Client: The target is glucose-6-phosphate isomerase from Eubacteriales: MRIVFDDIKESLAPNFKGGEKSFASRAYSDGKNKMMKGRLVPGASIGLHRHEGNCEMIYVLEGSGKMLYDGGEERLSAGDFHYCPEGHEHSFINDGDRDLVFIAVVPAQ

The starting nanobody is: QVQLQESGGGLVQAGGSLRLSCAASGTTLSKNVNGWYRQAPGKERELVAGIFSDGIAVYADSVKGRFTISRDNAKNTVYLQMNSLKPEDTAVYYCAVHIRLGSRPYDSKKYWGQGTQVTVSS

In silico complex, binder last:
Amino acid sequence: MRIVFDDIKESLAPNFKGGEKSFASRAYSDGKNKMMKGRLVPGASIGLHRHEGNCEMIYVLEGSGKMLYDGGEERLSAGDFHYCPEGHEHSFINDGDRDLVFIAVVPAQ
Amino acid sequence: QVQLQESGGGLVQAGGSLRLSCAASGTTLSKNVNGWYRQAPGKERELVAGIFSDGIAVYADSVKGRFTISRDNAKNTVYLQMNSLKPEDTAVYYCAVHIRLGSRPYDSKKYWGQGTQVTVSS
Repeated sequence: MRIVFDDIKESLAPNFKGGEKSFASRAYSDGKNKMMKGRLVPGASIGLHRHEGNCEMIYVLEGSGKMLYDGGEERLSAGDFHYCPEGHEHSFINDGDRDLVFIAVVPAQ
Repeated sequence: QVQLQESGGGLVQAGGSLRLSCAASGTTLSKNVNGWYRQAPGKERELVAGIFSDGIAVYADSVKGRFTISRDNAKNTVYLQMNSLKPEDTAVYYCAVHIRLGSRPYDSKKYWGQGTQVTVSS
């Protein structure tokens, strides 16, 4: 099936997972997988959280940011892929001056 | 040889405050990610607060607004100010530093302190 994220209304989640500002997303879920195009404005973040019963895969489309992953820093820019396995924790921070835009998939485990 | 020593734990009533300290030797805390973790009996160790080299901090949702991580670079010491403590905050608290050992992916090591007990009574 083809998913066209531009046809899905953007939803804003303030302080998502305890993060700063808002997480903007366009998401499709079939109950087993969540697929989304996400956006963080400068200074916004997805708060620190652990994946239980799922994992997360993130591909950066535009901008850059940093990930706190299992207590360490990973820097991500356009073209980079981040994988957070089940039982691991991460936080995603736009510390830059442009929008951070990415694809995220959260499959059940 | 990296050494981390926690202090400031103890017994406190619910609603009270504690400040944990972690003095480091053998590494420069300001060049690395520093973290405070906790482990309650029968549970896995969890990160409650982290601070990047640039001073940006992240918090677990359960402690955000109540706990503050900070670093004194001159003393090579990282702190956790814990306010509005709840019985659920009872755990052994560990400080950690995540040091990159080389340029390869996953070529890093996490160093731990010995832990300090925090007990919050109702």

Consultant: All structures and binding outcomes here are computational predictions, not measurements.

Client: Numbering sequentially along each chain, how does changing binder threonine 28 to isoleucine affect predicted recognition? This CDR1 residue has no stable target contact.

Consultant: Recognition looks essentially the same in the model. Ile28 makes no lasting contact either, and the starting design remains the baseline.

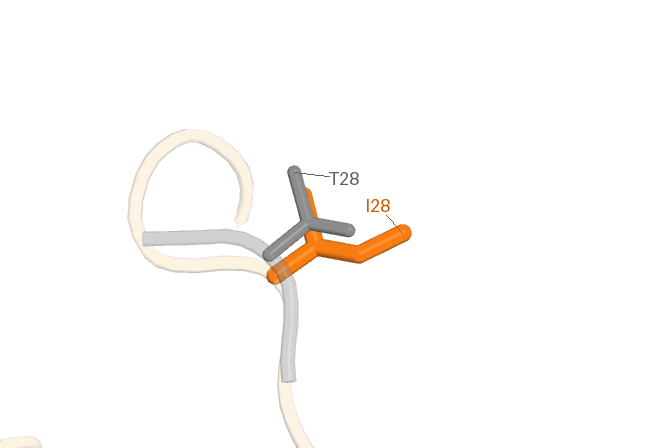
Threonine 28 to isoleucine, old side chain gray and new orange, with no target residue (blue in other close-ups) near enough to draw. Only one of the repeated predictions is pictured each time, with dashes for its possible hydrogen bonds; only those that persist from model to model count as bonds in the text.

Client: Take serine 30 to glycine in CDR1, with phenylalanine 52 to leucine, serine 53 to threonine and valine 58 to alanine in CDR2. Neither serine holds a contact. Phe52 rests against target Lys66, Leu68, Glu73 and Ile93, and Val58 against target Leu68 and Ile93. Is this mutant predicted to bind less well?

Consultant: No, it is predicted to bind far better, and becomes the baseline. Thr53 packs against target Glu73 and hydrogen-bonds to it through both backbone and side chain. Leu52 keeps the old contacts except target Ile93, while Ala58 only grazes the surface. Binder Ile56 shifts from target Lys66 to Ile93, and binder Tyr59 gains a backbone hydrogen bond with target Leu48. Smaller side chains may let CDR2 settle closer, though no substitution can take sole credit.

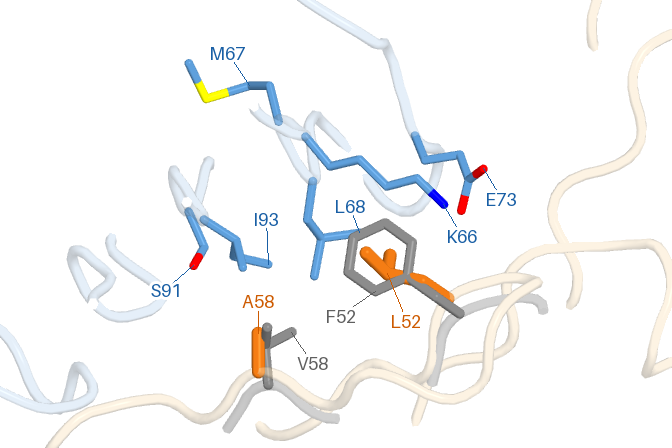
Phenylalanine 52 to leucine and valine 58 to alanine, with target Lys66, Leu68, Glu73 and Ile93.

Client: Good or bad for predicted binding: valine 33 to leucine? In CDR1, Val33 lies against target Gly71, Gly72 and Glu73.

Consultant: Very bad, by prediction. Leu33 reaches target Leu68 and keeps Gly72 but loses Gly71 and Glu73, while binder His98 gains a hydrogen bond to target Asp70's backbone. Leucine is probably too long to sit snugly on this glycine turn.

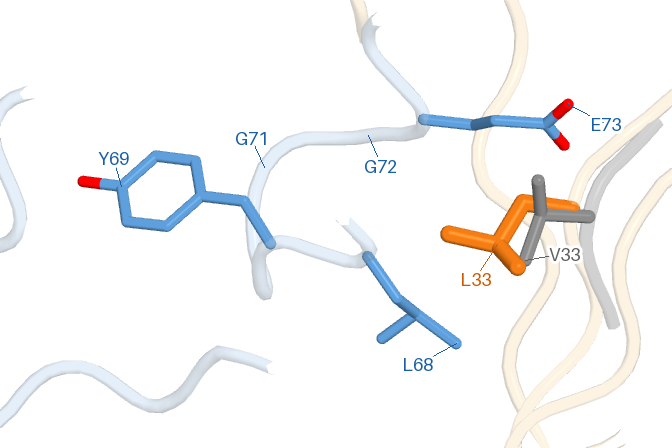
Valine 33 to leucine, with target Leu68, Gly71, Gly72 and Glu73.

Client: What happens to modelled recognition with valine 33 to serine, glycine 50 to tryptophan, tyrosine 59 to valine and histidine 98 to threonine? Val33 and CDR3's His98 cover the target's glycine turn, CDR2's Gly50 skims target Leu68, and Tyr59 bonds to target Leu48.

Consultant: Modelled recognition suffers greatly. Ser33 hydrogen-bonds to target Glu73, and both Trp50 and Thr98 to target Gly71's backbone, but Val59 loses the bond to target Leu48. The new bonds apparently cannot compensate for a disturbed fit.

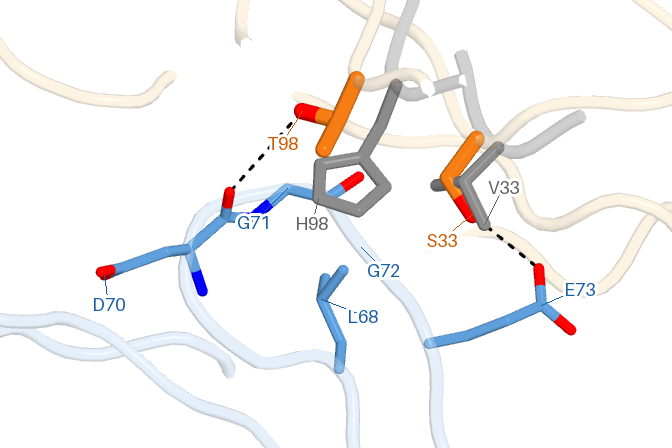
Valine 33 to serine and histidine 98 to threonine, with target Gly71, Gly72 and Glu73.

Client: Would you expect weaker binding from leucine 52 to isoleucine, aspartate 54 to tyrosine, alanine 58 to tyrosine and histidine 98 to phenylalanine? Leu52 touches target Lys66, Leu68 and Glu73, and Asp54 forms a salt bridge with that lysine, near target Asp95. Ala58 brushes target Leu68, Ser91 and Ile93, and His98 covers the turn.

Consultant: Yes, far weaker is the prediction. The mutant cannot be placed reliably, so its contacts are unknown. Losing the salt bridge and crowding position 58 are plausible causes.

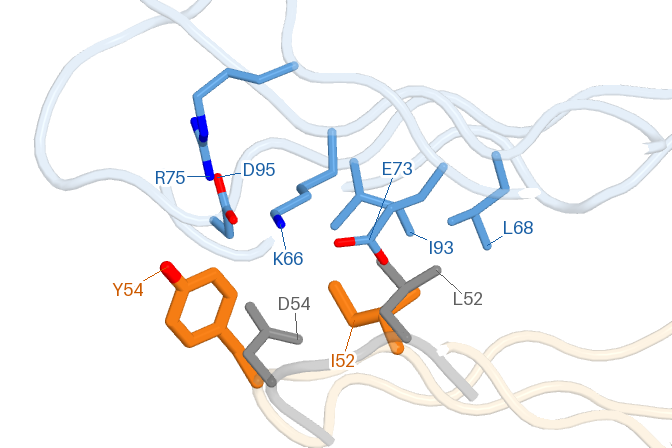
Leucine 52 to isoleucine and aspartate 54 to tyrosine, with target Lys66, Leu68, Glu73 and Asp95.

Client: Good or bad in the model: leucine 52, alanine 58 and histidine 98 each to tyrosine, plus proline 105 to valine? The first three meet the target's strands and turn, while CDR3's Pro105 has no regular partner.

Consultant: Very bad for predicted binding, and no trustworthy arrangement emerges. Three tyrosines may be too bulky for this surface, but their effects cannot be separated.

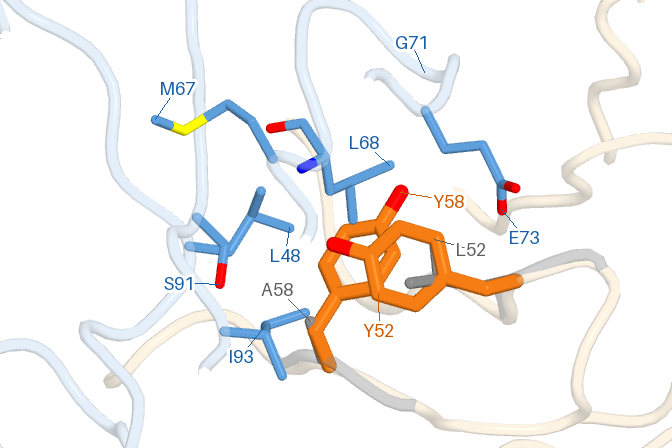
Leucine 52 and alanine 58 to tyrosine, overlaid on the baseline pose, with target Leu48, Leu68, Glu73 and Ile93.

Client: Could you help me understand serine 108 to glycine? Ser108, in CDR3, makes no persistent target contact.

Consultant: Predicted recognition improves, and this mutant becomes the baseline. Gly108 has no persistent partner either, so the contacts do not explain the gain.

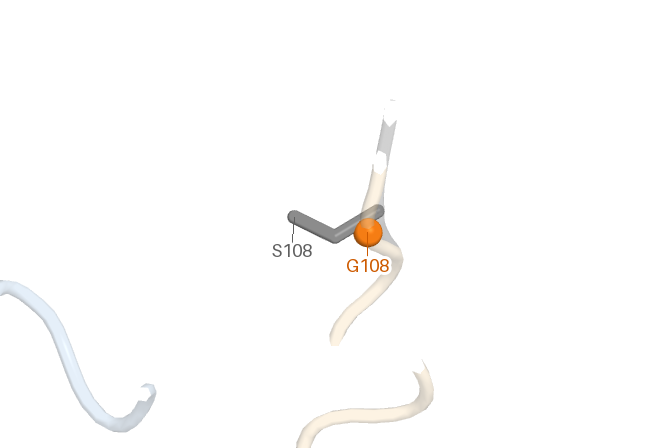
Serine 108 to glycine, with no target residue near enough to draw.

Client: Would valine 33 to serine with histidine 98 to glutamine lower predicted binding? Both original residues touch target Gly71 and Gly72, and Val33 also meets target Glu73.

Consultant: Yes, predicted binding drops sharply. Both replacements keep target Gly72 but lose Gly71. Ser33 hydrogen-bonds to target Glu73, binder Tyr37 bonds to target Asp70's backbone, and binder Leu47 reaches target Leu68. Close coverage of the turn seems to matter more than these additions.

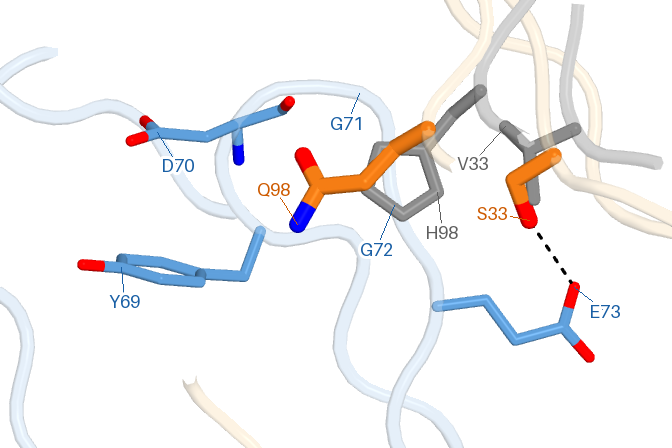
Valine 33 to serine and histidine 98 to glutamine, with target Asp70, Gly71, Gly72 and Glu73.

Client: Is aspartate 54 to glutamate with tyrosine 59 to serine good or bad? Asp54 pairs with target Lys66, and Tyr59 with target Leu48's backbone.

Consultant: Very bad for computed binding. Glu54 retains the salt bridge and stays near the like-charged target Asp95, but Ser59 loses the backbone bond and scarcely reaches target Leu48. That loss is a likely contributor, though the longer glutamate may also cost something.

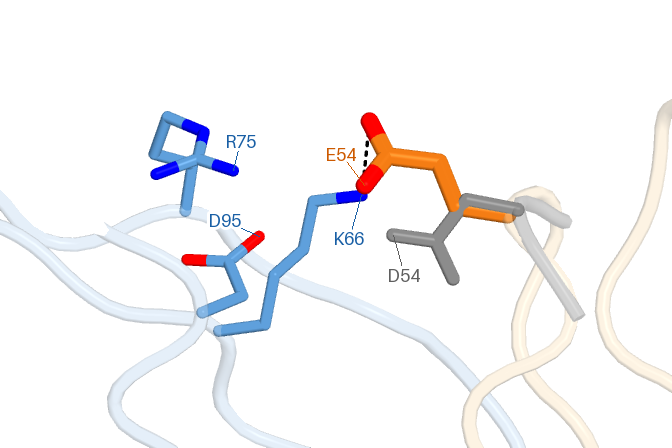
Aspartate 54 to glutamate, with target Lys66, Arg75 and Asp95.

Client: How does predicted recognition respond to glycine 50 to leucine with leucine 52 to arginine? Gly50 skims target Leu68, and Leu52 lies across target Lys66, Leu68 and Glu73.

Consultant: It suffers badly in the prediction, with no dependable placement. Leu50 may crowd target Leu68, and Arg52 would bring positive charge near target Lys66.

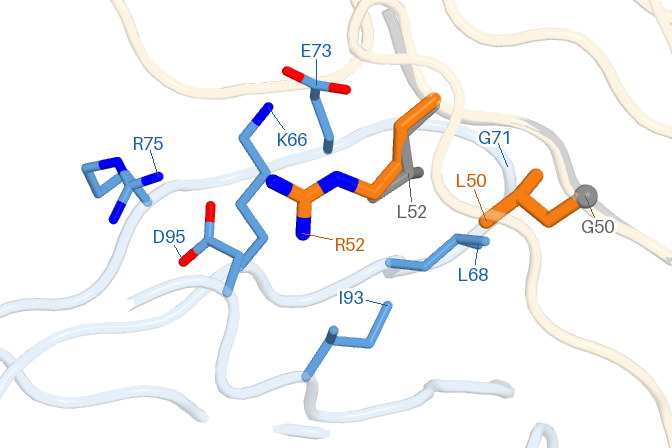
Leucine 52 to arginine and glycine 50 to leucine, overlaid on the baseline pose, with target Lys66, Leu68 and Glu73.

Client: Is alanine 58 to tryptophan expected to bind less well than the baseline? Ala58 lightly touches target Leu48, Leu68, Ser91 and Ile93.

Consultant: Yes, it is expected to bind far less well, and its position on the target is uncertain. Although the patch is largely hydrophobic, it probably lacks room for so large a ring.

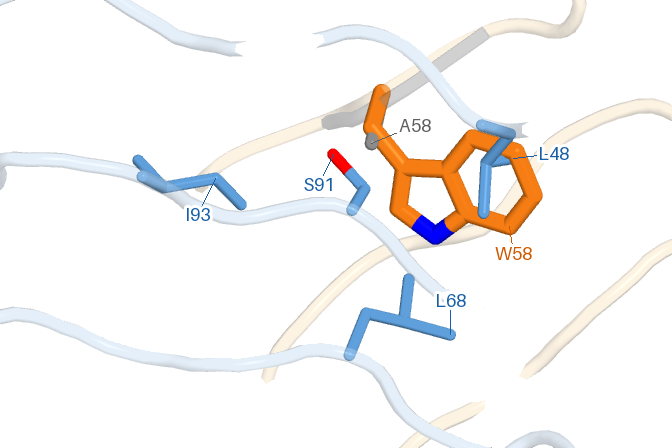
Alanine 58 to tryptophan, overlaid on the baseline pose, with target Leu48, Leu68, Ser91 and Ile93.

Client: Good or bad: tyrosine 59 to lysine? Tyr59 bonds backbone to backbone with target Leu48.

Consultant: Bad for predicted binding. Lys59 keeps that bond, so the contacts leave the decline unexplained. Perhaps the aromatic ring helps support the binder's local shape.

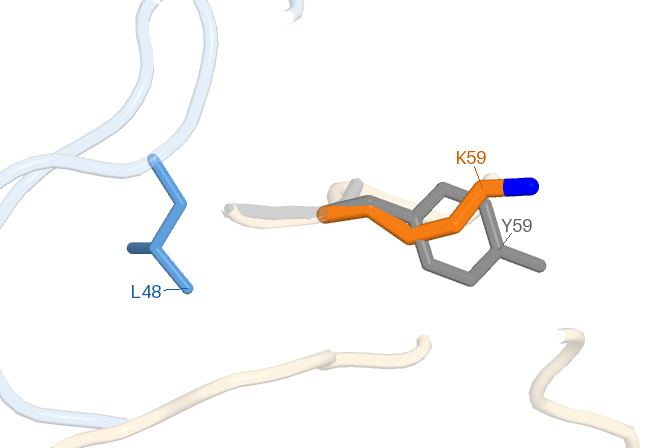
Tyrosine 59 to lysine, with target Leu48.

Client: And how does tyrosine 59 to arginine, at that same backbone contact, affect modelled recognition?

Consultant: Modelled recognition suffers. Arg59 preserves the bond and adds a salt bridge to target Glu20. Exposed charge pairs often gain little because water competes for them, so this one may not repay the loss of tyrosine.

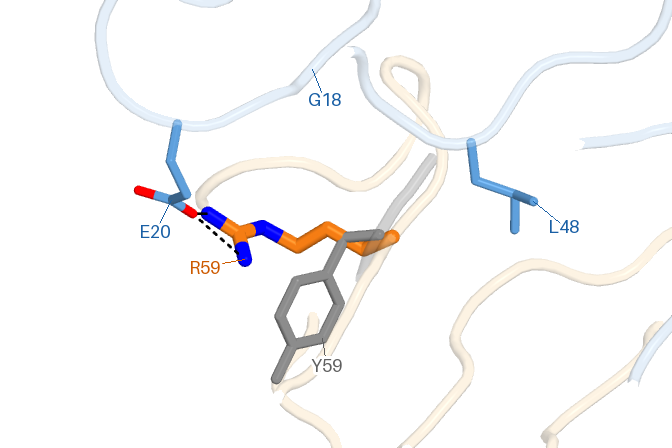
Tyrosine 59 to arginine, with target Gly18, Glu20 and Leu48.

Client: Would predicted binding weaken with leucine 52 to valine, aspartate 54 to proline, isoleucine 56 to lysine and tyrosine 106 to phenylalanine? Leu52 and Asp54 share target Lys66, Ile56 rests on target Ile93, and CDR3's Tyr106 on target Glu74.

Consultant: Yes, greatly, and the model settles on no convincing complex. Proline removes the salt-bridging charge and may distort CDR2, while lysine puts charge at a hydrophobic contact. Any of the four could contribute.

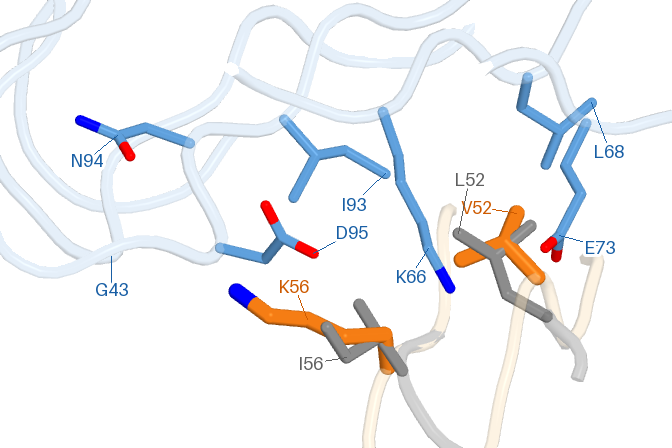
Leucine 52 to valine and isoleucine 56 to lysine, overlaid on the baseline pose, with target Lys66, Leu68, Glu73 and Ile93.

Client: Good or bad: proline 105 to valine with tyrosine 106 to serine? Pro105 has no stable contact, and Tyr106 leans on target Glu74.

Consultant: Good for predicted binding, so this becomes the baseline. Ser106 gives up its contact, but Val105 nestles against target Tyr69, Gly72, Glu73 and Glu74, with a backbone hydrogen bond to Glu74. Binder Arg100 regains a bond it had at the start, to target Glu73's backbone. Replacing proline frees a backbone NH and may let CDR3 fit along this strand, although the two substitutions are not separated. Val105 also appears in the triple-tyrosine mutant, where the other changes presumably overwhelm any benefit.

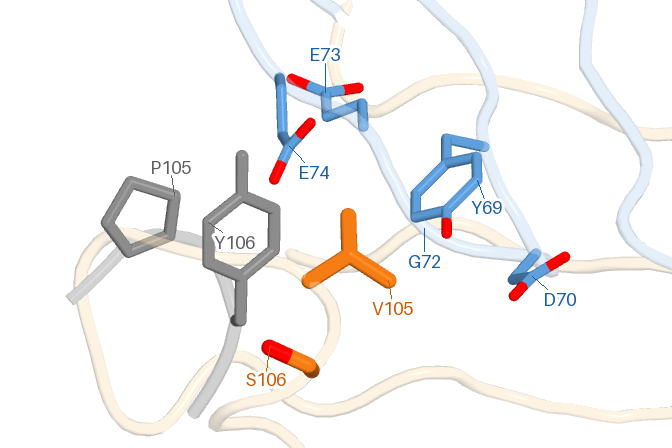
Proline 105 to valine and tyrosine 106 to serine, the old binder overlaid on the new pose, with target Tyr69, Gly72, Glu73 and Glu74.

Client: What does glycine 50 to leucine alone do to predicted recognition? Gly50 just grazes target Leu68.

Consultant: Predicted recognition suffers severely, with no reliable docking. Every mutant enlarging this position fares poorly, suggesting that glycine leaves room the target needs.

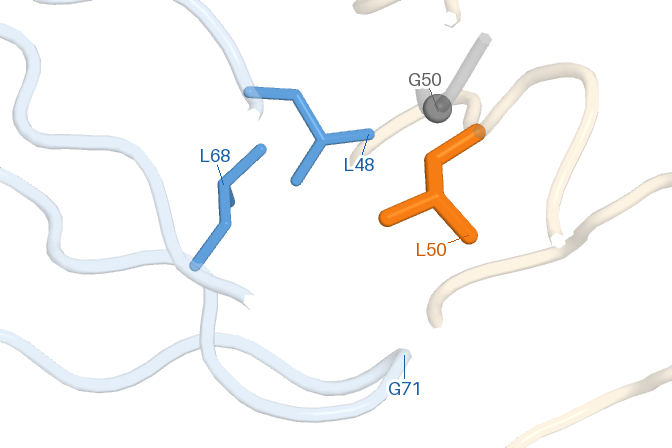
Glycine 50 to leucine, with target Leu48, Leu68 and Gly71.

Client: Which design comes out best?

Consultant: The one combining serine 30 to glycine, phenylalanine 52 to leucine, serine 53 to threonine, valine 58 to alanine, proline 105 to valine, tyrosine 106 to serine and serine 108 to glycine. It has a confidently modelled interface and is predicted to bind far better than the start: QVQLQESGGGLVQAGGSLRLSCAASGTTLGKNVNGWYRQAPGKERELVAGILTDGIAAYADSVKGRFTISRDNAKNTVYLQMNSLKPEDTAVYYCAVHIRLGSRVSDGKKYWGQGTQVTVSS

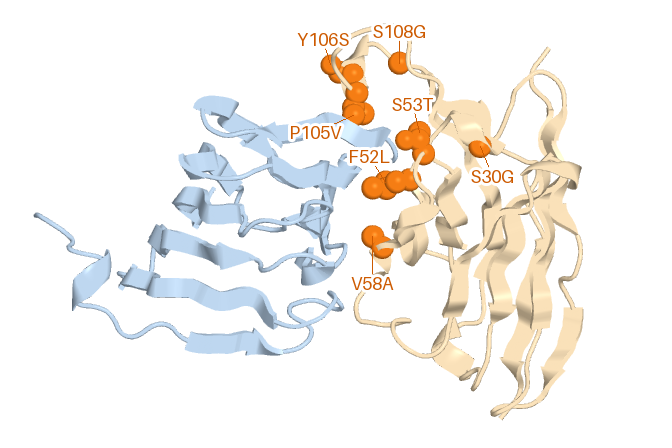
The final complex, target pale blue and binder pale orange, with side chains that differ from the start as orange spheres.

Client: What does this target want from a binder?

Consultant: The predictions favor a compact CDR2 against the target's strands: tiny Gly50 and Ala58, aliphatic Leu52 and Ile56, Thr53 hydrogen-bonding to target Glu73, and Asp54 pairing with target Lys66. They prefer tyrosine at 59, where the backbone meets target Leu48. Binder Val33 and His98 cover the glycine turn, and Val105 adds packing around target Glu74. Several of these preferences rest on combined substitutions.

Unvaried binder residues complete the interface. Framework Glu44 and Lys64 form salt bridges with target Arg50 and Glu20, respectively, binder Leu47 meets target Leu48 and Glu89, and binder Asp61, Arg100 and Lys110 hydrogen-bond to the target's backbone.

The predictions argue against bulk at binder positions 50 and 58, leucine at 33, positive charge at 59, and trading close packing for extra polar contacts.